Designing a helical minibinder against an EthD domain-containing protein

The site on this EthD domain-containing protein posed a mixed chemical problem. Aromatic and aliphatic side chains on its helices lay beside charged groups and a loop with exposed backbone, so a binder had to cover greasy surface while still offering partners to polar atoms. All structures and binding outcomes here were computed, and none came from an experiment.

Target sequence: MIKMTMLLKRNPKLTQEEFVKHHIEKHGPLFRQIPEAKDHVIRYLQTHPIKEKSAVIGVNDFDGTAELWFDSVDGLDKVLSSDFYKEKVWPDELTFLDHANTLVMLGYQDDIIGDITELK

Starting binder sequence: NEEKVKELKELIEEAEGTDPEDYKKMKKALSKIAYFIYENGADFLSPDEFKVVYKALEKIAERLKGKGKYAHAFRMEFILVFIRNQVREANQ

Here is the predicted structure of the unmutated complex.
Amino acid sequence: MIKMTMLLKRNPKLTQEEFVKHHIEKHGPLFRQIPEAKDHVIRYLQTHPIKEKSAVIGVNDFDGTAELWFDSVDGLDKVLSSDFYKEKVWPDELTFLDHANTLVMLGYQDDIIGDITELK
Amino acid sequence: NEEKVKELKELIEEAEGTDPEDYKKMKKALSKIAYFIYENGADFLSPDEFKVVYKALEKIAERLKGKGKYAHAFRMEFILVFIRNQVREANQ
């Protein structure tokens, strides 16, 4: 099981509100329609910035995250190279993301405190 | 429309001249091409101009593959699918 973490920058044509709305209401459901996702995507979460500031932690100016767990790198490749992704999902990203400034990593998850996936 | 053809060709030349070892610059160069096509469509290209542009994009993808830059090459495949679909609808 691997995790893809995306730190998202919005398409500059959108306000932050427009980006968040599109990400949740349009892009999320569109991604869910990928036929291969049923077999390979274990969990998909989005996060969006809070307004409250920390007294101790400075943050970078990102507009949200996409956080996806895949069964394997091969499973990730099948989903993100699928016909549905190429024809529908990736073109939708152009409407609301700034690909050039969006950051992506692939990693393993180790639970250090708690089990966030079970929300205990 | 001559302005759009010129600008797209300049973006392609920028990508051709970008060092694929500079991940950030290469990603940016490819993204500029994608967003130009998104913003402008592709119906400003004559059939002959489309063939020239499409072949140039394929050549970038092939060179990226030859240098082991598979993620960049795969992004070029998305751009190729996207521009083909834009022109196919316009020419119907």

The starting binder met the target with two helices. From helix 2, Lys27 and Tyr35 hydrogen-bonded to the backbone of the target loop spanning Leu97 to Thr102, Tyr38 lay against target Leu94 and Thr95, and Glu39 paired with target Lys13. From helix 4, Phe74, Phe78 and Phe82 covered target residues between Ser81 and Leu94. Each trial was made on, and compared with, the baseline, meaning the best design up to that point.

Trial 1. A61K, in helix 3, increased predicted affinity. Neither the alanine nor the lysine made steady contact with the target. Elsewhere, binder Glu77 gained a salt bridge to target Lys86, so the benefit may have been indirect, although the contacts did not show how. Lys61 was carried into the baseline.

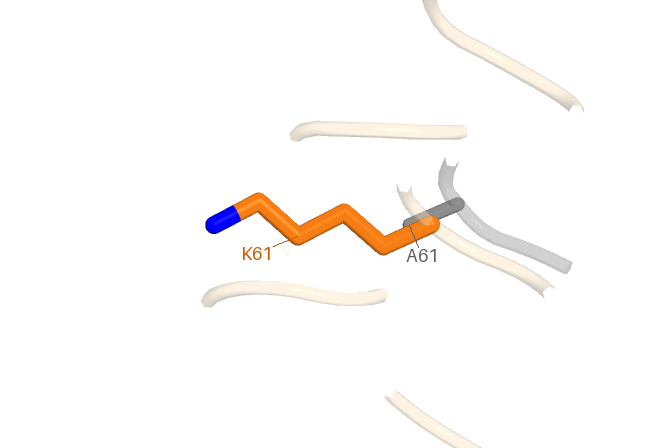
The A61K replacement, with no target residue near enough to draw; close-ups show old side chains in gray, new ones in orange and target residues in blue. In every panel, a dashed line is a polar contact in that particular model; the text follows the consensus of the predictions, so the two can differ.

Trial 2. F82L, in helix 4, decreased predicted affinity sharply. The phenylalanine had spanned target Trp90, Pro91 and Leu94, whereas leucine reached only Trp90, and the binder's Glu77 salt bridge also disappeared. Leucine was still hydrophobic, but apparently too small to cover this broad patch.

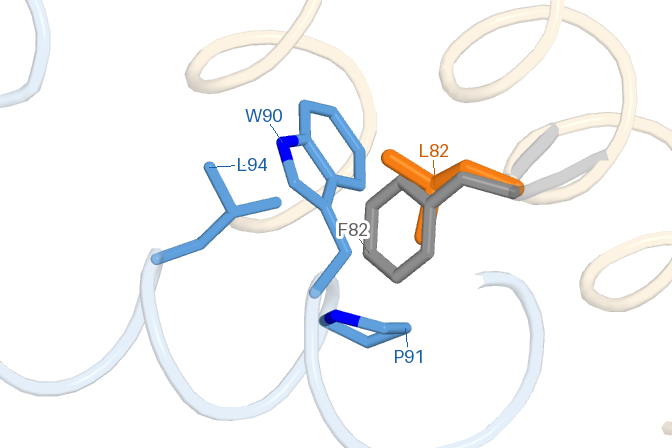
F82L with target Trp90, Pro91 and Leu94.

Trial 3. Y38H in helix 2 and I79N in helix 4 together brought a large decrease in predicted affinity. Tyr38 had rested on target Leu94 and Thr95, while Ile79 had only grazed target Trp90. The variant could not be placed reliably on the target. Both replacements put more polar groups near hydrophobic surface, a plausible cost, but their effects could not be separated.

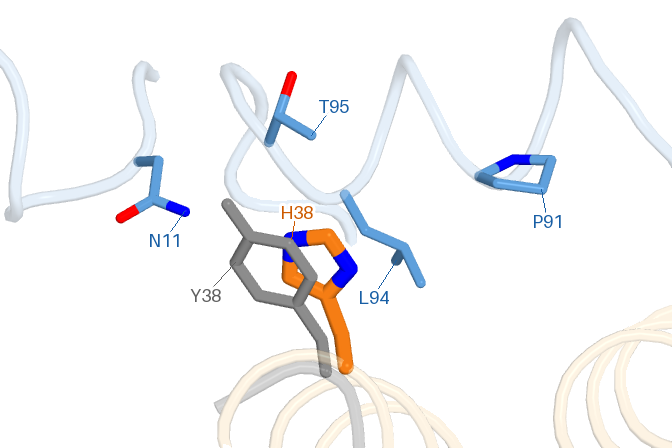
Y38H with target Asn11, Pro91, Leu94 and Thr95.

Trial 4. With Y35H and Y38L, both in helix 2, predicted affinity decreased steeply. Tyr35 had packed against target Leu94 and His99 and hydrogen-bonded to the backbone of Leu97 and His99; the shorter histidine only brushed that region. Leu38 kept the tyrosine's contacts with target Leu94 and Thr95. On the binder, Ala34 shifted from target Trp90 to Leu94, and Glu77 lost its salt bridge. Position 35 looked the likelier cause, though this pair could not establish that.

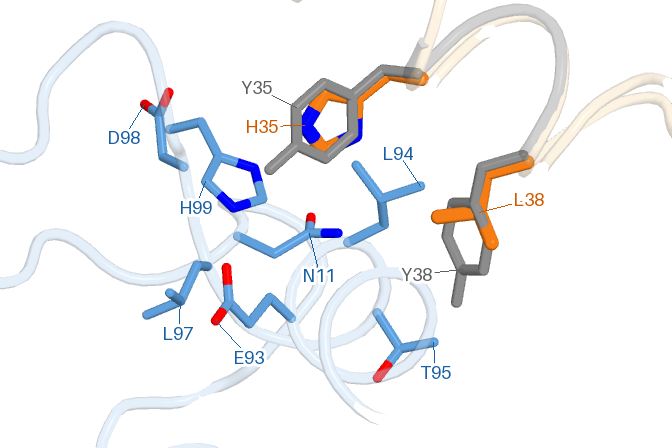
Y35H and Y38L with target residues including Leu94, Thr95, Leu97 and His99.

Trial 5. K28R in helix 2, combined with R75L in helix 4, decreased predicted affinity. Lysine and arginine at position 28 both just skimmed target Ala100. Arg75 had lightly touched target Trp90 and His99, and leucine packed more fully on Trp90. The added hydrophobic contact did not make the pair favorable, and the contacts left the loss unexplained.

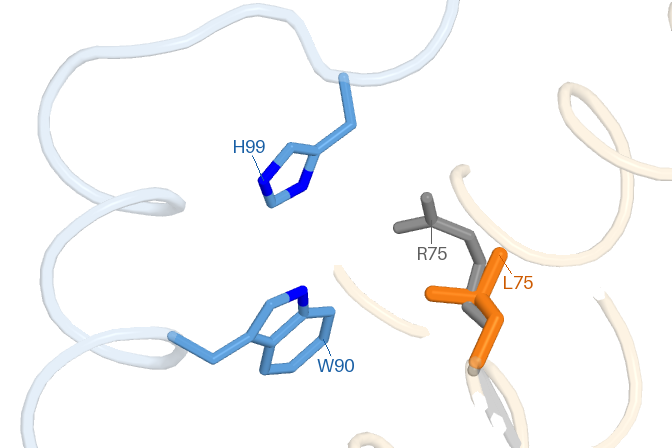
R75L with target Trp90 and His99.

Trial 6. K28E alone caused a large decrease in predicted affinity. The lysine had made only glancing contact with target Ala100, yet the glutamate variant had no dependable binding pose. Charge reversal near a target loop that carries Asp98 may have been unfavorable, but no lost salt bridge was there to explain it.

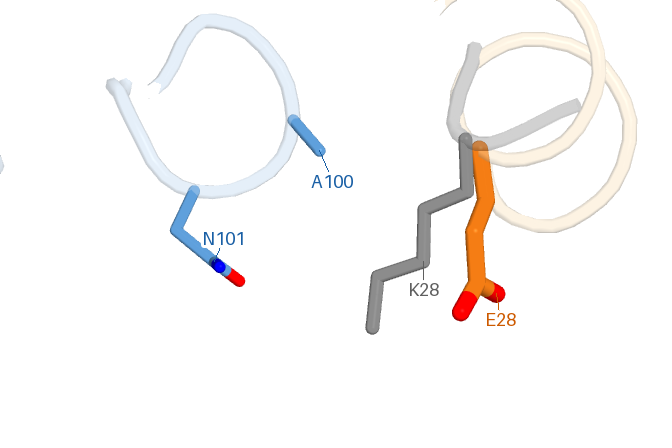
K28E laid onto the baseline pose, with target Ala100 and Asn101.

Trial 7. After Y23D, in helix 2, predicted affinity decreased greatly. The tyrosine had no lasting target contact, and the variant's placement was uncertain. Aspartate is a poor helix former and cannot replace a ring's packing, so the binder's own structure may have suffered.

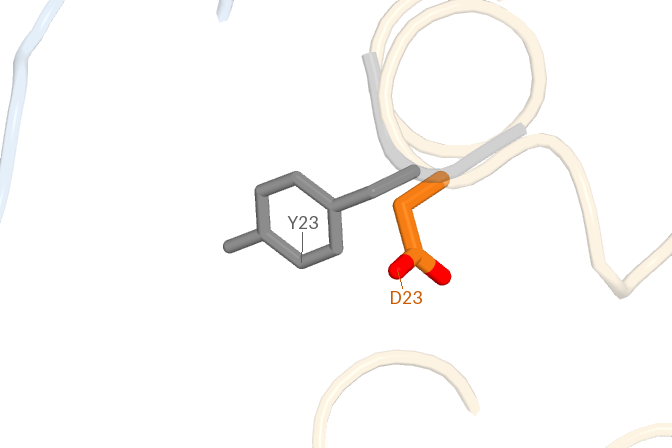
Y23D laid onto the baseline pose, with no target residue near enough to draw.

Trial 8. F74Q and N85Q, both in helix 4, increased predicted affinity greatly. Phe74 had packed against target Ser81 and Lys86, which glutamine touched only lightly. Asn85 had hydrogen-bonded to target Glu87, and the longer Gln85 bonded to that residue's backbone. A polar side chain may have suited the serine and lysine better than a ring did, or the backbone bond may have been better placed; neither replacement was tested alone. Both joined Lys61 in the baseline.

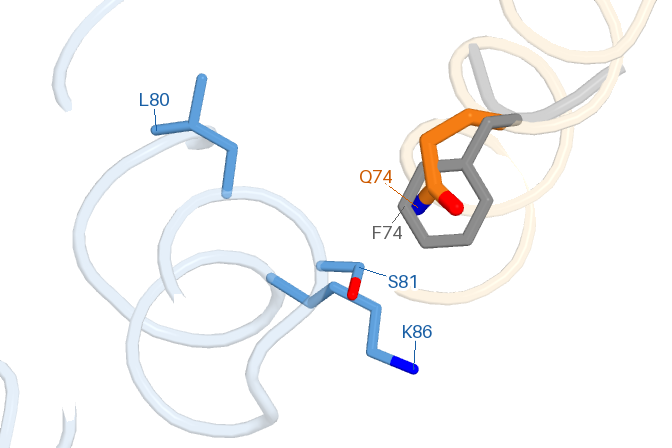
F74Q with target Leu80, Ser81 and Lys86.

Trial 9. Pairing K28E with S31G in helix 2 decreased predicted affinity severely. Ser31 had sat against target Ala100, with Lys28 at its fringe, and the variant gave no trustworthy pose. Glycine removes a side chain and tends to loosen helices, but K28E had been very costly by itself, so the glycine's share was unknown.

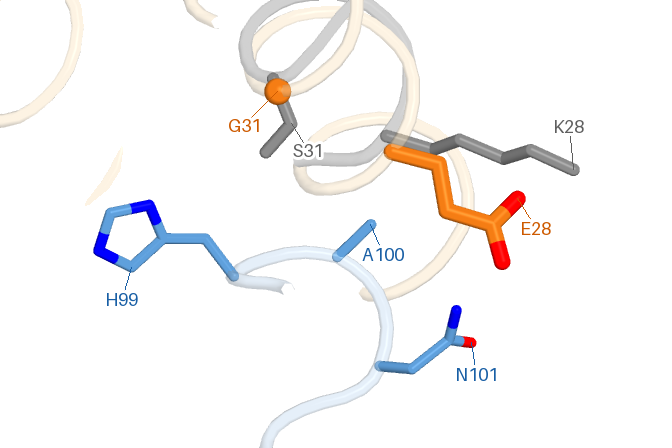
S31G and K28E with target His99, Ala100 and Asn101.

Trial 10. Q74S and R75Q, neighbors in helix 4, produced a large decrease in predicted affinity. In this baseline Arg75 hydrogen-bonded to target His99, while Gln74 grazed target Ser81 and Lys86. Neither shorter side chain held a steady contact, and binder Glu77 lost its salt bridge. Polarity without sufficient reach seemed inadequate at one or both positions.

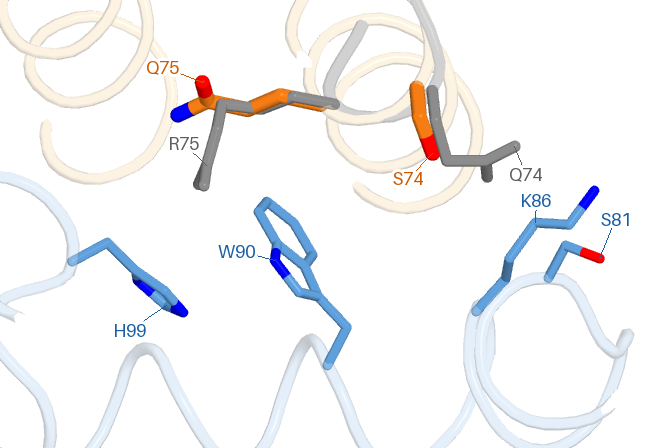
R75Q and Q74S with target Ser81, Lys86, Trp90 and His99.

Trial 11. Predicted affinity decreased strongly with K27A and S31W in helix 2. Alanine gave up the lysine's hydrogen bonds to the backbone of target His99 and Thr102. Tryptophan covered target His99 as well as Ala100, which the serine had contacted. Meanwhile binder Tyr35 lost its Leu94 packing and both backbone bonds, bonding instead to target Asn11. The bulky indole may have displaced the tyrosine, though the missing lysine could also have mattered.

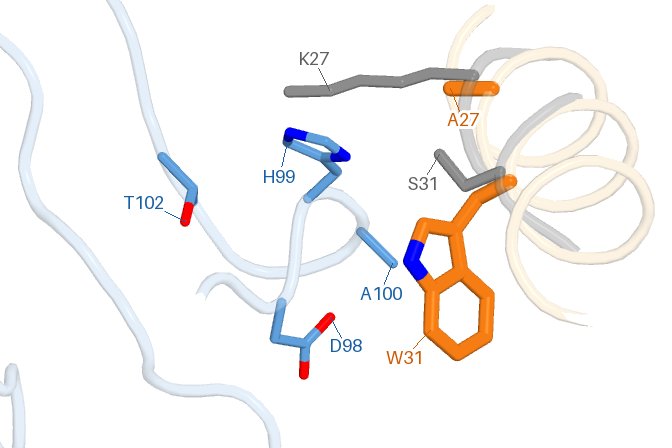
S31W and K27A with target Asp98, His99, Ala100 and Thr102.

Trial 12. Y35Q decreased predicted affinity by a wide margin. Glutamine merely skimmed target Asn11, Leu94 and Leu97, retaining neither the tyrosine's packing nor its backbone bonds. The binder's links from Arg75 to His99 and from Glu77 to Lys86 also vanished. This single replacement suggested that the site needed a ring and a hydrogen-bonding group together, held at tyrosine's length.

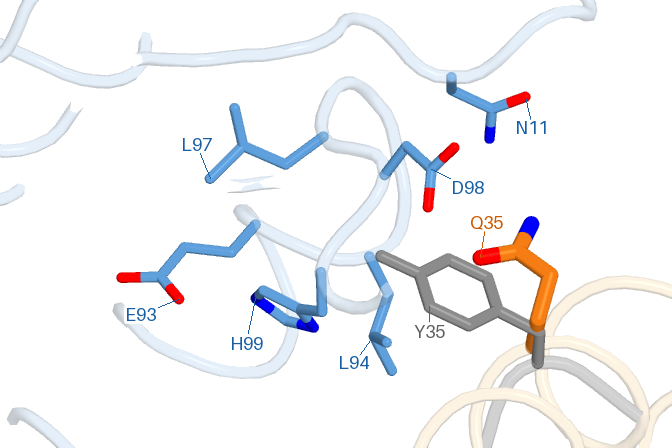
Y35Q with target residues including Asn11, Leu94, Leu97 and His99.

Trial 13. For Q74L with V81Q, in helix 4, the result was a large decrease in predicted affinity. Val81 had packed against target Lys86 and Glu87, probably using their carbon-rich portions, and Gln74 had lain loosely beside target Ser81 and Lys86. No reliable pose emerged. The pair inverted the polarity of both positions, and either change might have been responsible.

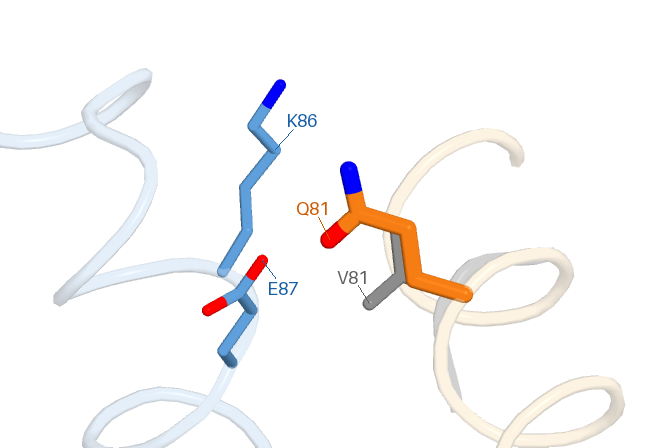
V81Q laid onto the baseline pose, with target Lys86 and Glu87.

Trial 14. Y35R in helix 2 and F82W in helix 4 decreased predicted affinity heavily. Arginine kept the backbone bond to target Leu97 but lost the tyrosine's other contacts. Tryptophan retained target Pro91 and Leu94 but not Trp90, and binder Arg75 lost its bond to His99. Each large side chain thus reproduced only part of its predecessor's role, suggesting that shape mattered more than bulk.

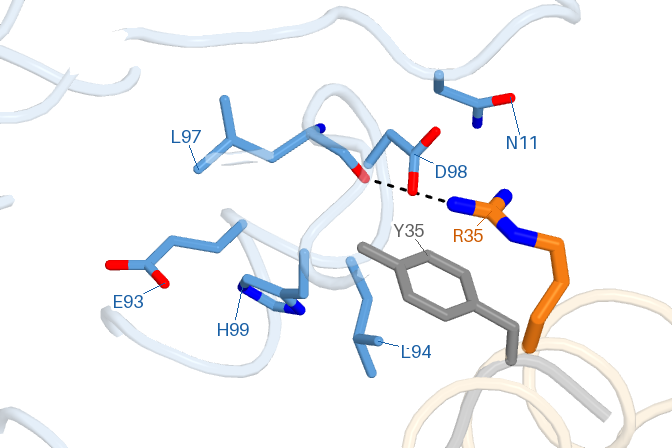
Y35R with target residues including Leu94, Leu97 and His99.

Trial 15. K9R, in helix 1, left predicted affinity essentially unchanged. Neither side chain engaged the target steadily, and the positive charge was conserved. The baseline kept Lys9.

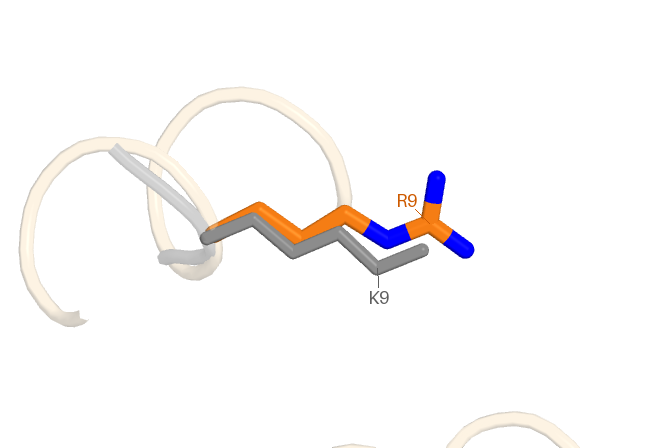
K9R, with no target residue near enough to draw.

Trial 16. A large decrease in predicted affinity followed R63Y in helix 3. The arginine had no steady target contact, yet the variant could not be positioned with confidence. The interface offered no explanation; an effect on the binder's fold or overall charge was possible.

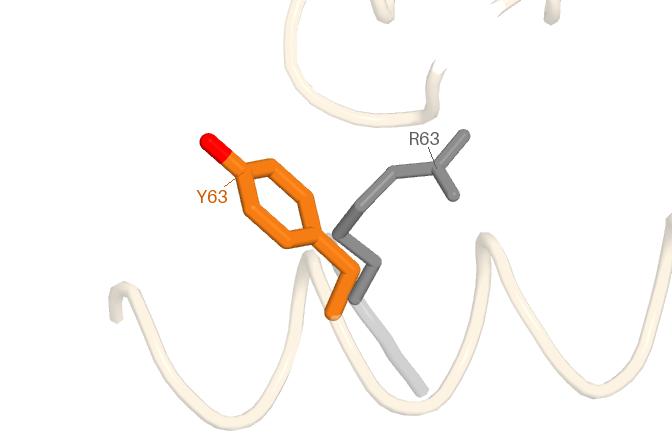
R63Y, with no target residue near enough to draw.

Trial 17. Y35H in helix 2, this time with V81F in helix 4, decreased predicted affinity sharply. The pose was too uncertain to show what became of the tyrosine's hold on the target loop or the valine's packing on target Lys86 and Glu87. The result matched the other losses of Tyr35, so it said little about phenylalanine at position 81.

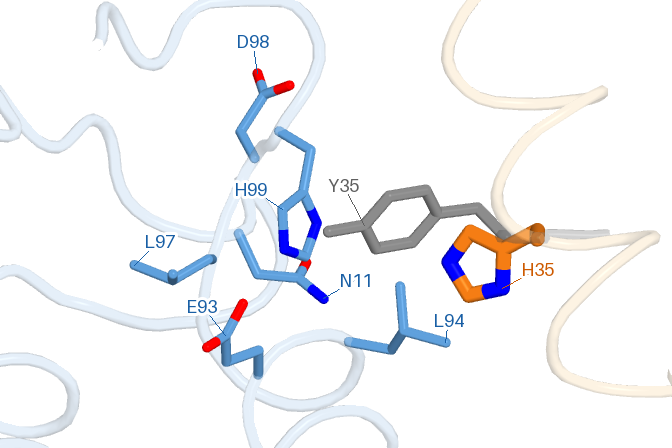
Y35H with target residues including Leu94, Leu97 and His99.

Trial 18. With E39D, in helix 2, predicted affinity stayed about level. Aspartate preserved the salt bridge to target Lys13, whose flexible side chain presumably accommodated the shorter acid. Glu39 remained in the baseline.

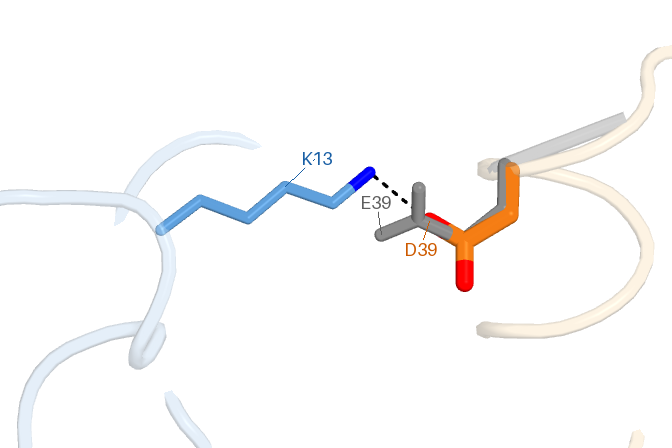
E39D with target Lys13.

Trial 19. K27A in helix 2 and V81I in helix 4 together decreased predicted affinity greatly. Isoleucine kept the valine's packing on target Lys86 and Glu87, while alanine again lost the backbone bonds to target His99 and Thr102. Binder Arg75 and Glu77 also lost their polar links. With both K27A variants faring poorly, the lysine was the likelier cause, though it was never replaced alone.

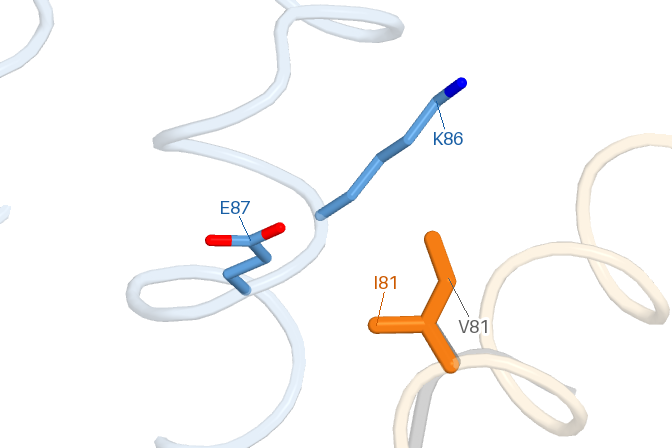
V81I with target Lys86 and Glu87.

The best design overall came from trial 8 and carried A61K, F74Q and N85Q. Its predicted affinity was far above that of the starting binder, and its interface was modelled with confidence.

Final binder sequence: NEEKVKELKELIEEAEGTDPEDYKKMKKALSKIAYFIYENGADFLSPDEFKVVYKALEKIKERLKGKGKYAHAQRMEFILVFIRQQVREANQ

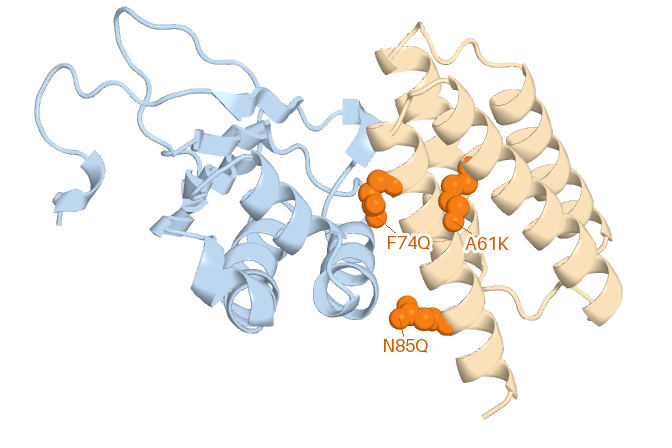
The final complex, with the target in pale blue, the binder in pale orange and side chains that differ from the start as orange spheres.

The predictions favored an aromatic center with polar anchors around it. The firmest evidence was for binder Tyr35, which combined packing on target Leu94 and His99 with bonds to the loop backbone, and Phe82, which spanned target Trp90, Pro91 and Leu94. Tyr38 and the untested Phe78 extended that cover, with compact side chains at 31, 34 and 81. Around them, the models favored long hydrogen-bond donors at 27 and 75, glutamines at 74 and 85 as a pair, Glu77 facing target Lys86, and either acid at 39 facing target Lys13. They argued against replacing Tyr35, shrinking Phe82, removing Lys27, placing an acid at 28 and, less certainly, crowding position 31. Even residues without steady target contact, such as binder Tyr23 and Arg63, could not be assumed free to change.